The site on this target, an LTXXQ motif family protein from Flavobacteriaceae, posed a problem of mixed chemistry. A nonpolar stretch of helix ran into a cluster of acidic side chains, with lysines nearby, so an antibody Fv had to cover a greasy surface while accommodating charges of both signs.

Target sequence: MKKLVPILLLLISLNLTAQHKNRDRVKALKVAFITEKLDLSEKEAQAFWPIYNAFESKRANIKYNELRGIKKEIDEKIETMTNAEASKLITRINNAENEMHELKMEFSKKILEILPPKKVILLKTAEDDFKRKMFEEFKKLKRERN

Starting Fv: VH: QVQLQESGPGLVKPSETLSLTCTVSGFSLIGKSWHWVRQAPGKGLEWLGVIVVGGSPIYNTPFTSRLTISVDTSKNQFSLKLSSVTAADTAVYYCARLLWYYFAHWGQGTLVTVSS VL: EIVLTQSPDFQSVTPKEKVTITCRASQSISSDLHWYQQKPDQSPKLLIKHASTLQSGIPSRFSGSGSGTDFTLTINSLEAEDAATYYCQQVRFFPYTFGQGTKLEIK

This is the structural model for those sequences.
Amino acid sequence: MKKLVPILLLLISLNLTAQHKNRDRVKALKVAFITEKLDLSEKEAQAFWPIYNAFESKRANIKYNELRGIKKEIDEKIETMTNAEASKLITRINNAENEMHELKMEFSKKILEILPPKKVILLKTAEDDFKRKMFEEFKKLKRERN
Amino acid sequence: QVQLQESGPGLVKPSETLSLTCTVSGFSLIGKSWHWVRQAPGKGLEWLGVIVVGGSPIYNTPFTSRLTISVDTSKNQFSLKLSSVTAADTAVYYCARLLWYYFAHWGQGTLVTVSS
Amino acid sequence: EIVLTQSPDFQSVTPKEKVTITCRASQSISSDLHWYQQKPDQSPKLLIKHASTLQSGIPSRFSGSGSGTDFTLTINSLEAEDAATYYCQQVRFFPYTFGQGTKLEIK
Repeated sequence: MKKLVPILLLLISLNLTAQHKNRDRVKALKVAFITEKLDLSEKEAQAFWPIYNAFESKRANIKYNELRGIKKEIDEKIETMTNAEASKLITRINNAENEMHELKMEFSKKILEILPPKKVILLKTAEDDFKRKMFEEFKKLKRERN
Repeated sequence: QVQLQESGPGLVKPSETLSLTCTVSGFSLIGKSWHWVRQAPGKGLEWLGVIVVGGSPIYNTPFTSRLTISVDTSKNQFSLKLSSVTAADTAVYYCARLLWYYFAHWGQGTLVTVSS
Repeated sequence: EIVLTQSPDFQSVTPKEKVTITCRASQSISSDLHWYQQKPDQSPKLLIKHASTLQSGIPSRFSGSGSGTDFTLTINSLEAEDAATYYCQQVRFFPYTFGQGTKLEIK
């Protein structure tokens, strides 16, 4: 029992460090992937990346702080949740989804001011392709760990 | 026309740091990805890593503790530093540009020998 | 990492003959495989991209085929200038990897 607690704390700490390195690695891979697909000029890249990074940060906040928090609350409380509580959660979900939609529309408008529409279409396909490649990479890593 | 040229010392002592620079002409470093690849004498090609200006470098797994790739946009150069070298690091080092996921542009290569 | 295994390692070939080089991936890489030619003391030169697309300026005697795990480079009528080492490369999964190479010599 005493030896197991220090081992568990070490394993938890190593997992947290690995999660941060994986997120940084995924971000670097995404940057490289988009860069190779779009073949941006210097002027395009200097205008594009600040806008894209701001969009990605806001999207991550909605996804991981708002929507994930709602999902966690549902998973923890569904068996005892009242209809009044459920109605408030539905409103929060709809508000978060509307925020996401408005964010995507604003991003599209801004990016069309600085990139040709063909490169904006390429960005959309690159993001879909990247998600697919990351899913395949995740499956590979699970296979290698058993 | 894009041209890449490697430069740096051709001889490095064991345990020291190998340092190379790739000078790019014809294009800005910005908006492109820049790679290092090496080839030991009589051996095949080995991808080392990539950097994008404003992004974090990505290293091949065996090199994550020893390899540093960096950029200097004012000189339109990107660089490789490989620490704690051994004879196994003797190779021709290439800088290259990846376009649509294939290497269409390569430097001429520079031999670096690790020897006492 | 993805291992690419080329076959043969070496082949001595008579001019005008058809040459076939294979590359086998340790797992599916779809069509994300490229072929390079390297002559002594030179940088690699792209021949085939995305398994089957001939690079601009490369003679039509070169062709590529395959998908998934099994890929082939074909030289339909070998010329003396084709004596070189040939490499396959995958770019589907990090880290990017190359095959060990196939050296072609002229008899």

All structures and outcomes here came from computational prediction, and none was confirmed by experiment. Numbering is sequential along each chain and follows no antibody scheme. Each variant was compared with its parent, the best design up to that point.

Variant 1 combined heavy-chain K32L, V52I and L99S, and ranked far lower than the starting design. In the parent, heavy-chain K32 formed a salt bridge with target D39 and a hydrogen bond to the backbone of target L40. Heavy-chain V52 lay against target V31, A32 and T35, and heavy-chain L99 against target D39. The variant could not be placed reliably on the target. Losing the lysine's charge was a plausible cause, but the three changes were not separated.

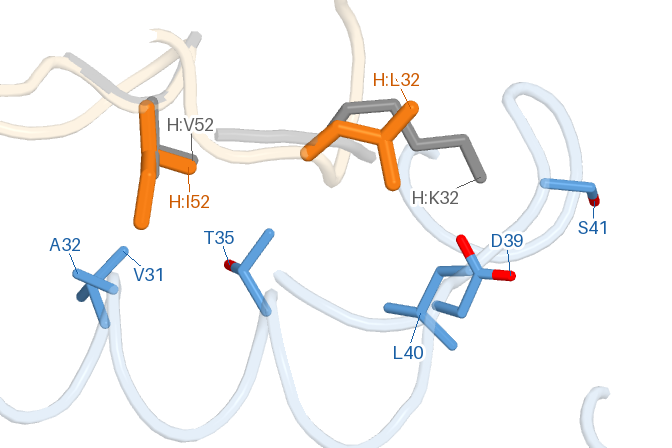
Heavy-chain K32L and V52I laid onto the parent's pose near target V31, T35, D39 and L40, with old side chains gray, new ones orange and target residues blue. Dashes in these pictures mark polar contacts in a single prediction; only those that persist from model to model count as bonds in the text.

Variant 2, heavy-chain I30S, was expected to be a weaker binder. The isoleucine in CDR-H1 had rested against target E42, and with serine the binding geometry became uncertain. Serine was probably too small to cover the glutamate's aliphatic stem.

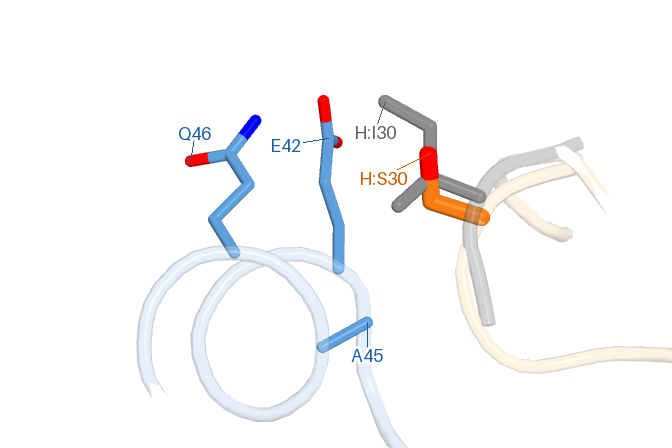
Heavy-chain I30S beside target E42, A45 and Q46.

In variant 3, heavy-chain G31Y was computed to be strongly unfavorable. This CDR-H1 glycine had made glancing contact with target T35, D39, L40 and A45, and the tyrosine version gave no dependable complex. The loop may have passed too close to the target to admit a ring.

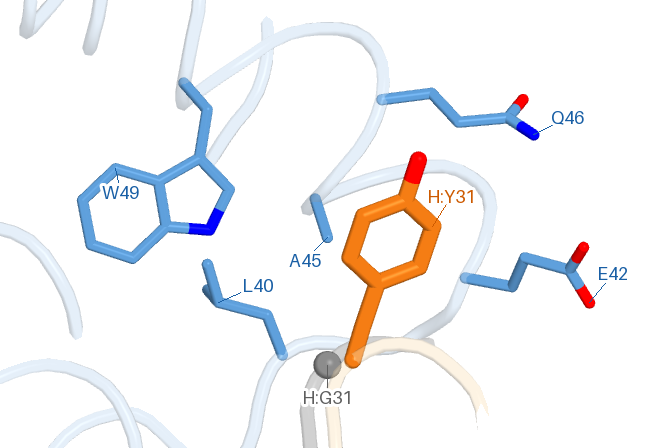
Heavy-chain G31Y with target L40, E42, A45, Q46 and W49.

Variant 4 carried heavy-chain L98V and outperformed the parent in silico, so the change was kept. Both leucine and valine sat against target E36 from CDR-H3, leaving the gain unexplained by contacts. The shorter, beta-branched side chain may have suited the loop better.

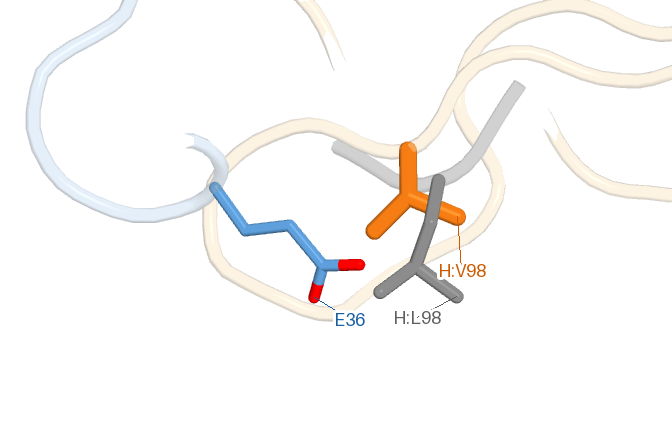
Heavy-chain L98V next to target E36.

Variant 5 brought together heavy-chain S33Y and I58F with light-chain Q27D, and the modelled interaction got much weaker. Heavy-chain S33 had hydrogen-bonded to target E36, heavy-chain I58 had covered target A28 and L29, and light-chain Q27 had leaned on target K140. No trustworthy arrangement emerged afterward. Either new ring could have crowded the helix, though no single change could be blamed.

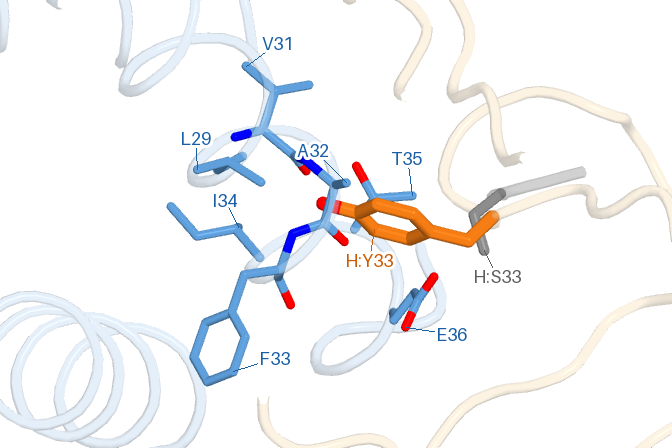
Heavy-chain S33Y laid onto the parent's pose, with target residues including A32, F33, T35 and E36.

Variant 6, light-chain F93L, ranked higher and became the parent. The CDR-L3 phenylalanine had pressed against target E136, whereas leucine only brushed target K133 and E137. Added packing therefore did not account for the result; perhaps a smaller side chain was easier to fit beside this charged helix.

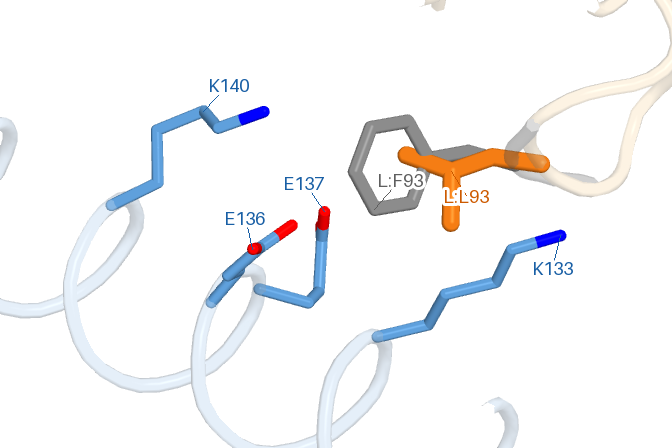
Light-chain F93L among target K133, E136, E137 and K140.

With light-chain V91S, variant 7 was expected to be a stronger binder, and it was carried forward. Valine at this CDR-L3 position had no persistent contact with the target, and serine just grazed target K133. So faint a contact explained little, and an indirect effect on loop shape or solvation seemed possible.

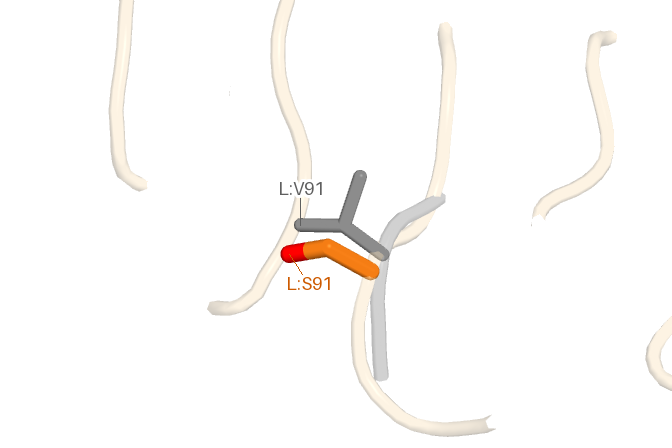
Light-chain V91S, with no target residue near enough to be drawn.

Variant 8, light-chain Y96N, underperformed in silico. The CDR-L3 tyrosine had lain against target E36 and hydrogen-bonded to it, while asparagine made no lasting contact. An amide can also donate a hydrogen bond, but this one probably fell short of the carboxylate.

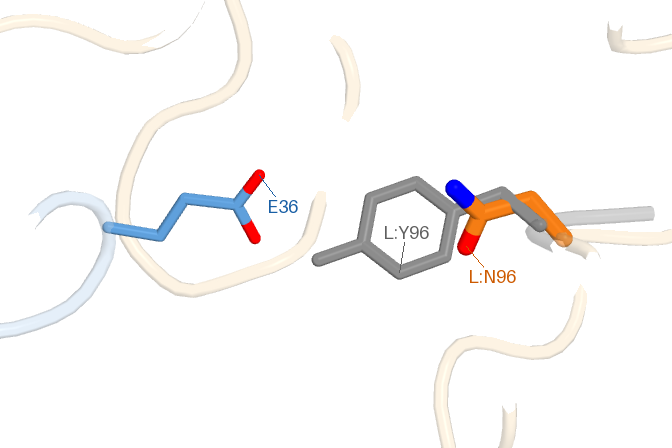
Light-chain Y96N and target E36.

Variant 9 introduced light-chain R92N and ranked about level with the parent, which was retained. The CDR-L3 arginine had formed a salt bridge with target E136 while lying against the like-charged target K133. Asparagine kept only the backbone hydrogen bond to that lysine. The lost attraction and the relieved repulsion may have cancelled.

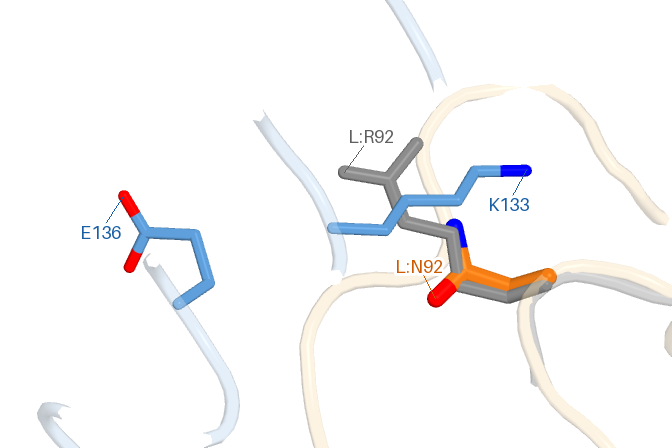
Light-chain R92N near target K133 and E136.

Variant 10, with heavy-chain R97Y and L99G plus light-chain D32E, was expected to be a much weaker binder. In CDR-H3, tyrosine gave up the arginine's salt bridge to target D39, and glycine traded the leucine's packing against that aspartate for a marginal contact with target E36. Light-chain E32 preserved the salt bridge to target K133. Elsewhere, heavy-chain S28 lost its hydrogen bond to target E42, and light-chain R92 its salt bridge to target E136. Stripping partners from target D39 was a likely, but not isolated, cause.

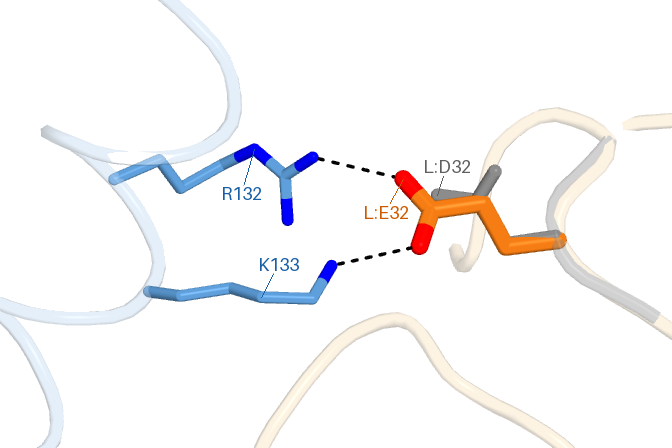
Light-chain D32E near target R132 and K133, with the parent laid onto the variant's pose.

In variant 11, light-chain D32F made the modelled interaction weaker. The CDR-L1 aspartate's salt bridge with target K133 gave way to a slight touch on target D129. Light-chain R92 paired with target D129, losing both its backbone hydrogen bond to target K133 and its like-charge contact there, while light-chain L93 settled against that lysine. These adjustments apparently did not repay the loss of the original charge pair.

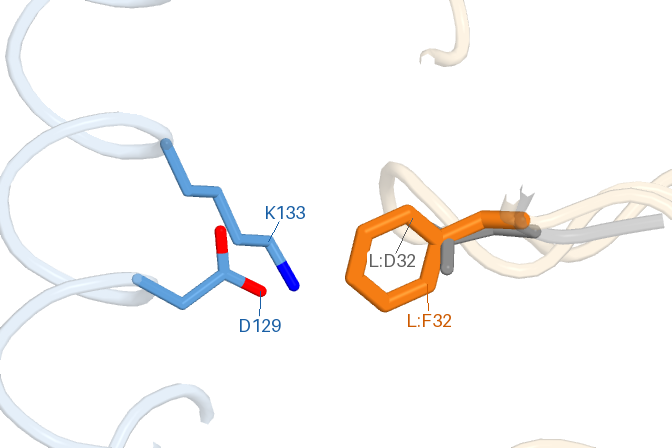
Light-chain D32F with target D129 and K133.

Variant 12, heavy-chain G31L, ranked far lower. Glycine had skimmed target T35, L40 and A45, and with leucine the Fv had no well-defined placement. As with tyrosine, lack of room was the simplest inference.

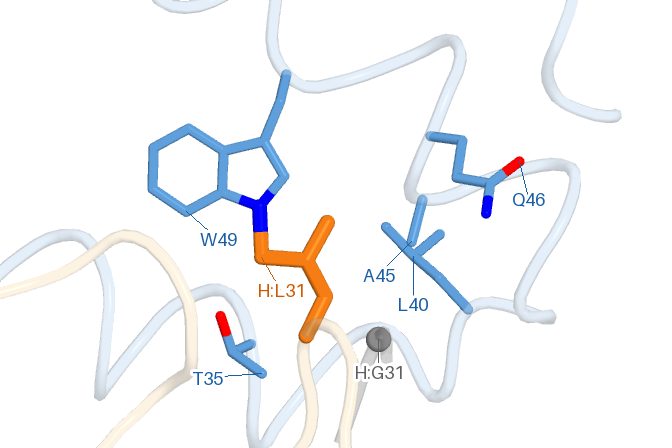
Heavy-chain G31L beside target T35, L40, A45, Q46 and W49.

Variant 13 joined heavy-chain G31A and I58P to light-chain D32E and underperformed badly in silico. Alanine extended the glycine's light contacts to target S41 and E42, proline let go of target A28 and L29, and the glutamate this time failed to pair with target K133. Heavy-chain K32 also lost its salt bridge to target D39, and heavy-chain W100 left target L122. The scattered losses suggested a shifted fit, to which any of the changes could have contributed.

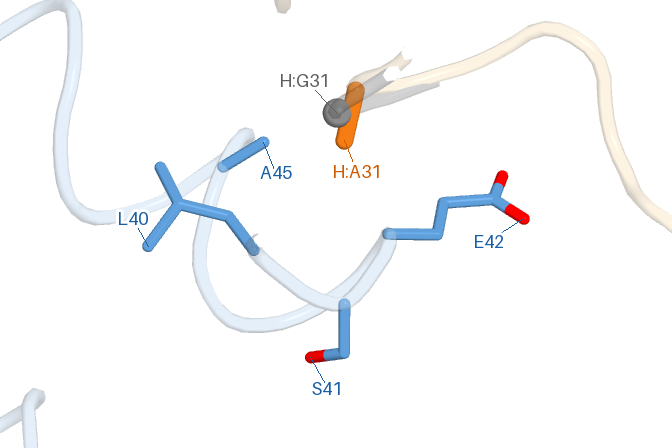
Heavy-chain G31A with target L40, S41, E42 and A45.

Variant 14 combined heavy-chain S28T and W100Y with light-chain Y96L, a set computed to be very unfavorable. Threonine stayed against target E42 without the serine's hydrogen bond. Heavy-chain Y100 kept the backbone hydrogen bond with target E36 but rested on target K37 instead of L122. Light-chain L96 lost the tyrosine's hold on target E36, echoing variant 8, although its share of the damage was unknown.

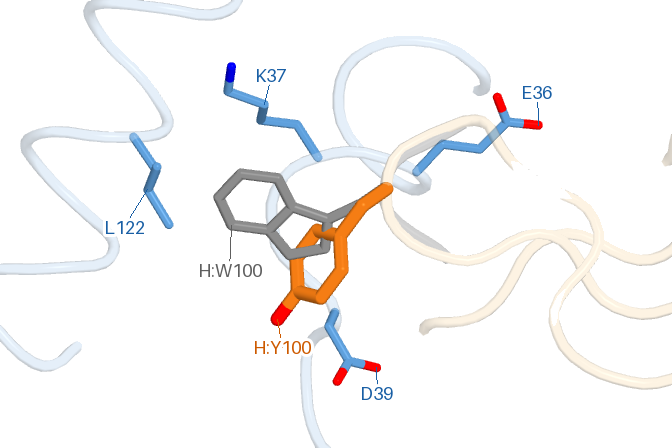
Heavy-chain W100Y among target E36, K37, D39 and L122.

Variant 15 carried heavy-chain G55F, L99R and W100K, and the modelled interaction got stronger, so all three entered the parent. Where the CDR-H2 glycine had made no regular contact, phenylalanine lay against target K27, V31, W49 and N53. In CDR-H3, arginine kept the leucine's contact with target D39 and added a salt bridge. Lysine gave up the tryptophan's packing with target L122, retained the backbone bond with target E36, and hydrogen-bonded to the backbone of target K37. Heavy-chain K32 gained a hydrogen bond to the backbone of target D39, while heavy-chain S28 lost its bond to target E42. New nonpolar burial and better charge matching were both plausible contributors, but neither was tested alone.

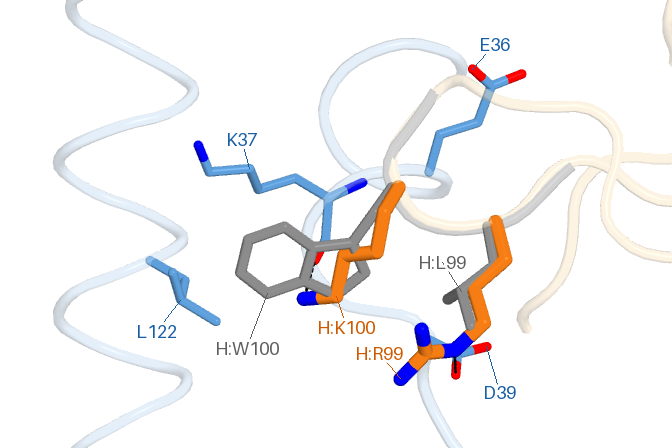
Heavy-chain W100K and L99R with target E36, K37, D39 and L122.

Variant 16, with heavy-chain S56R and Y101G plus light-chain L93I, ranked lower. Arginine reached a salt bridge with target D24 where serine had only grazed target A28, isoleucine made firmer contact with target E137, and heavy-chain S28 regained its bond to target E42. However, heavy-chain Y101 had covered target F33, E36 and K37 and hydrogen-bonded to the backbone of that phenylalanine, whereas glycine scarcely reached target E36. Heavy-chain K100 also lost its bond to target K37. Removing the tyrosine probably outweighed the gains, though it was not tried separately.

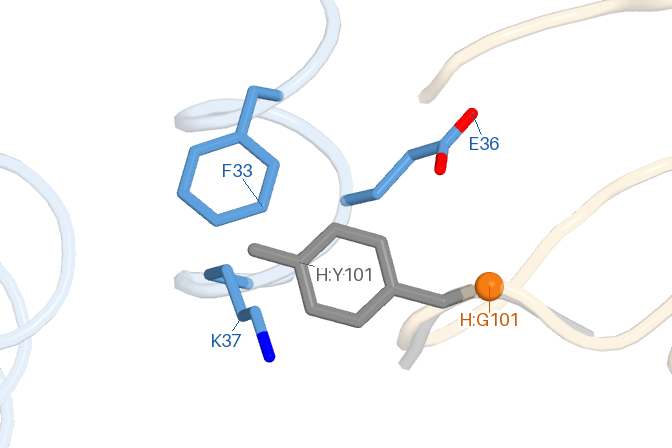
Heavy-chain Y101G beside target F33, E36 and K37.

In variant 17, heavy-chain G31M was computed to be strongly unfavorable. In this parent, the glycine shared a backbone-to-backbone hydrogen bond with target L40. Methionine exchanged it for packing against target A45 and W49, while heavy-chain I30 came away from target E42 and heavy-chain K32 lost its salt bridge and hydrogen bond to target D39. The side chain seemed to lever CDR-H1 off the target, a reading consistent with every replacement tried here.

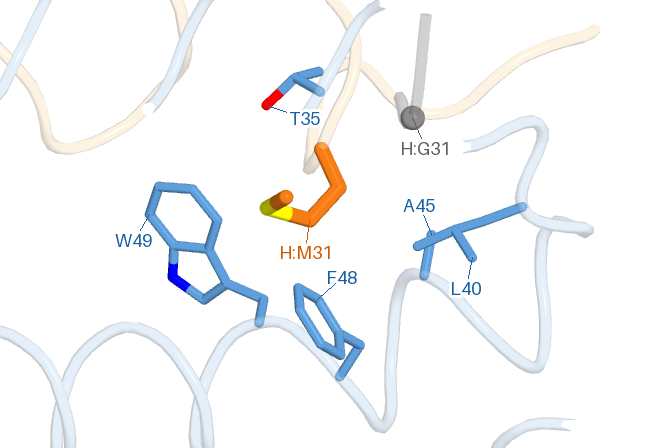
Heavy-chain G31M with target T35, L40, A45, F48 and W49.

The best design overall was variant 15, which carried heavy-chain G55F, L98V, L99R and W100K with light-chain V91S and F93L. It ranked far higher than the start, and its interface was predicted with confidence.

Final Fv: VH: QVQLQESGPGLVKPSETLSLTCTVSGFSLIGKSWHWVRQAPGKGLEWLGVIVVGFSPIYNTPFTSRLTISVDTSKNQFSLKLSSVTAADTAVYYCARVRKYYFAHWGQGTLVTVSS VL: EIVLTQSPDFQSVTPKEKVTITCRASQSISSDLHWYQQKPDQSPKLLIKHASTLQSGIPSRFSGSGSGTDFTLTINSLEAEDAATYYCQQSRLFPYTFGQGTKLEIK

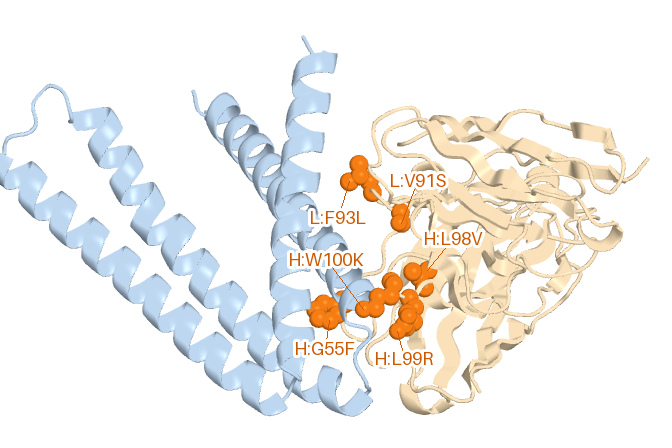
The whole final complex, with the target pale blue, the binder pale orange and side chains that differ from the start as orange spheres.

Taken together, the predictions favored a binder that surrounded the target's acids with partners. Target D39 was met by positive side chains at heavy-chain K32, R97 and R99. Target E36 took hydrogen bonds from heavy-chain S33 and H35 and from the long-reaching light-chain Y96, with compact heavy-chain V98 alongside. The favored design also placed an acid, light-chain D32, opposite target K133 and a nonpolar side chain, heavy-chain I30, against target E42. Heavy-chain V52, F55, I58 and Y101 and light-chain F94 supplied aliphatic and aromatic cover for the nonpolar helical surface, although their individual worth was not established. In CDR-L3, the smaller S91 and L93 were preferred, and position 92 accepted arginine or asparagine.

Above all, the predictions favored keeping glycine at heavy-chain position 31, where the loop hugged the target's backbone. They argued against bulk there, against shortening the tyrosines that reached target E36, and against trading an established salt bridge for a nonpolar contact.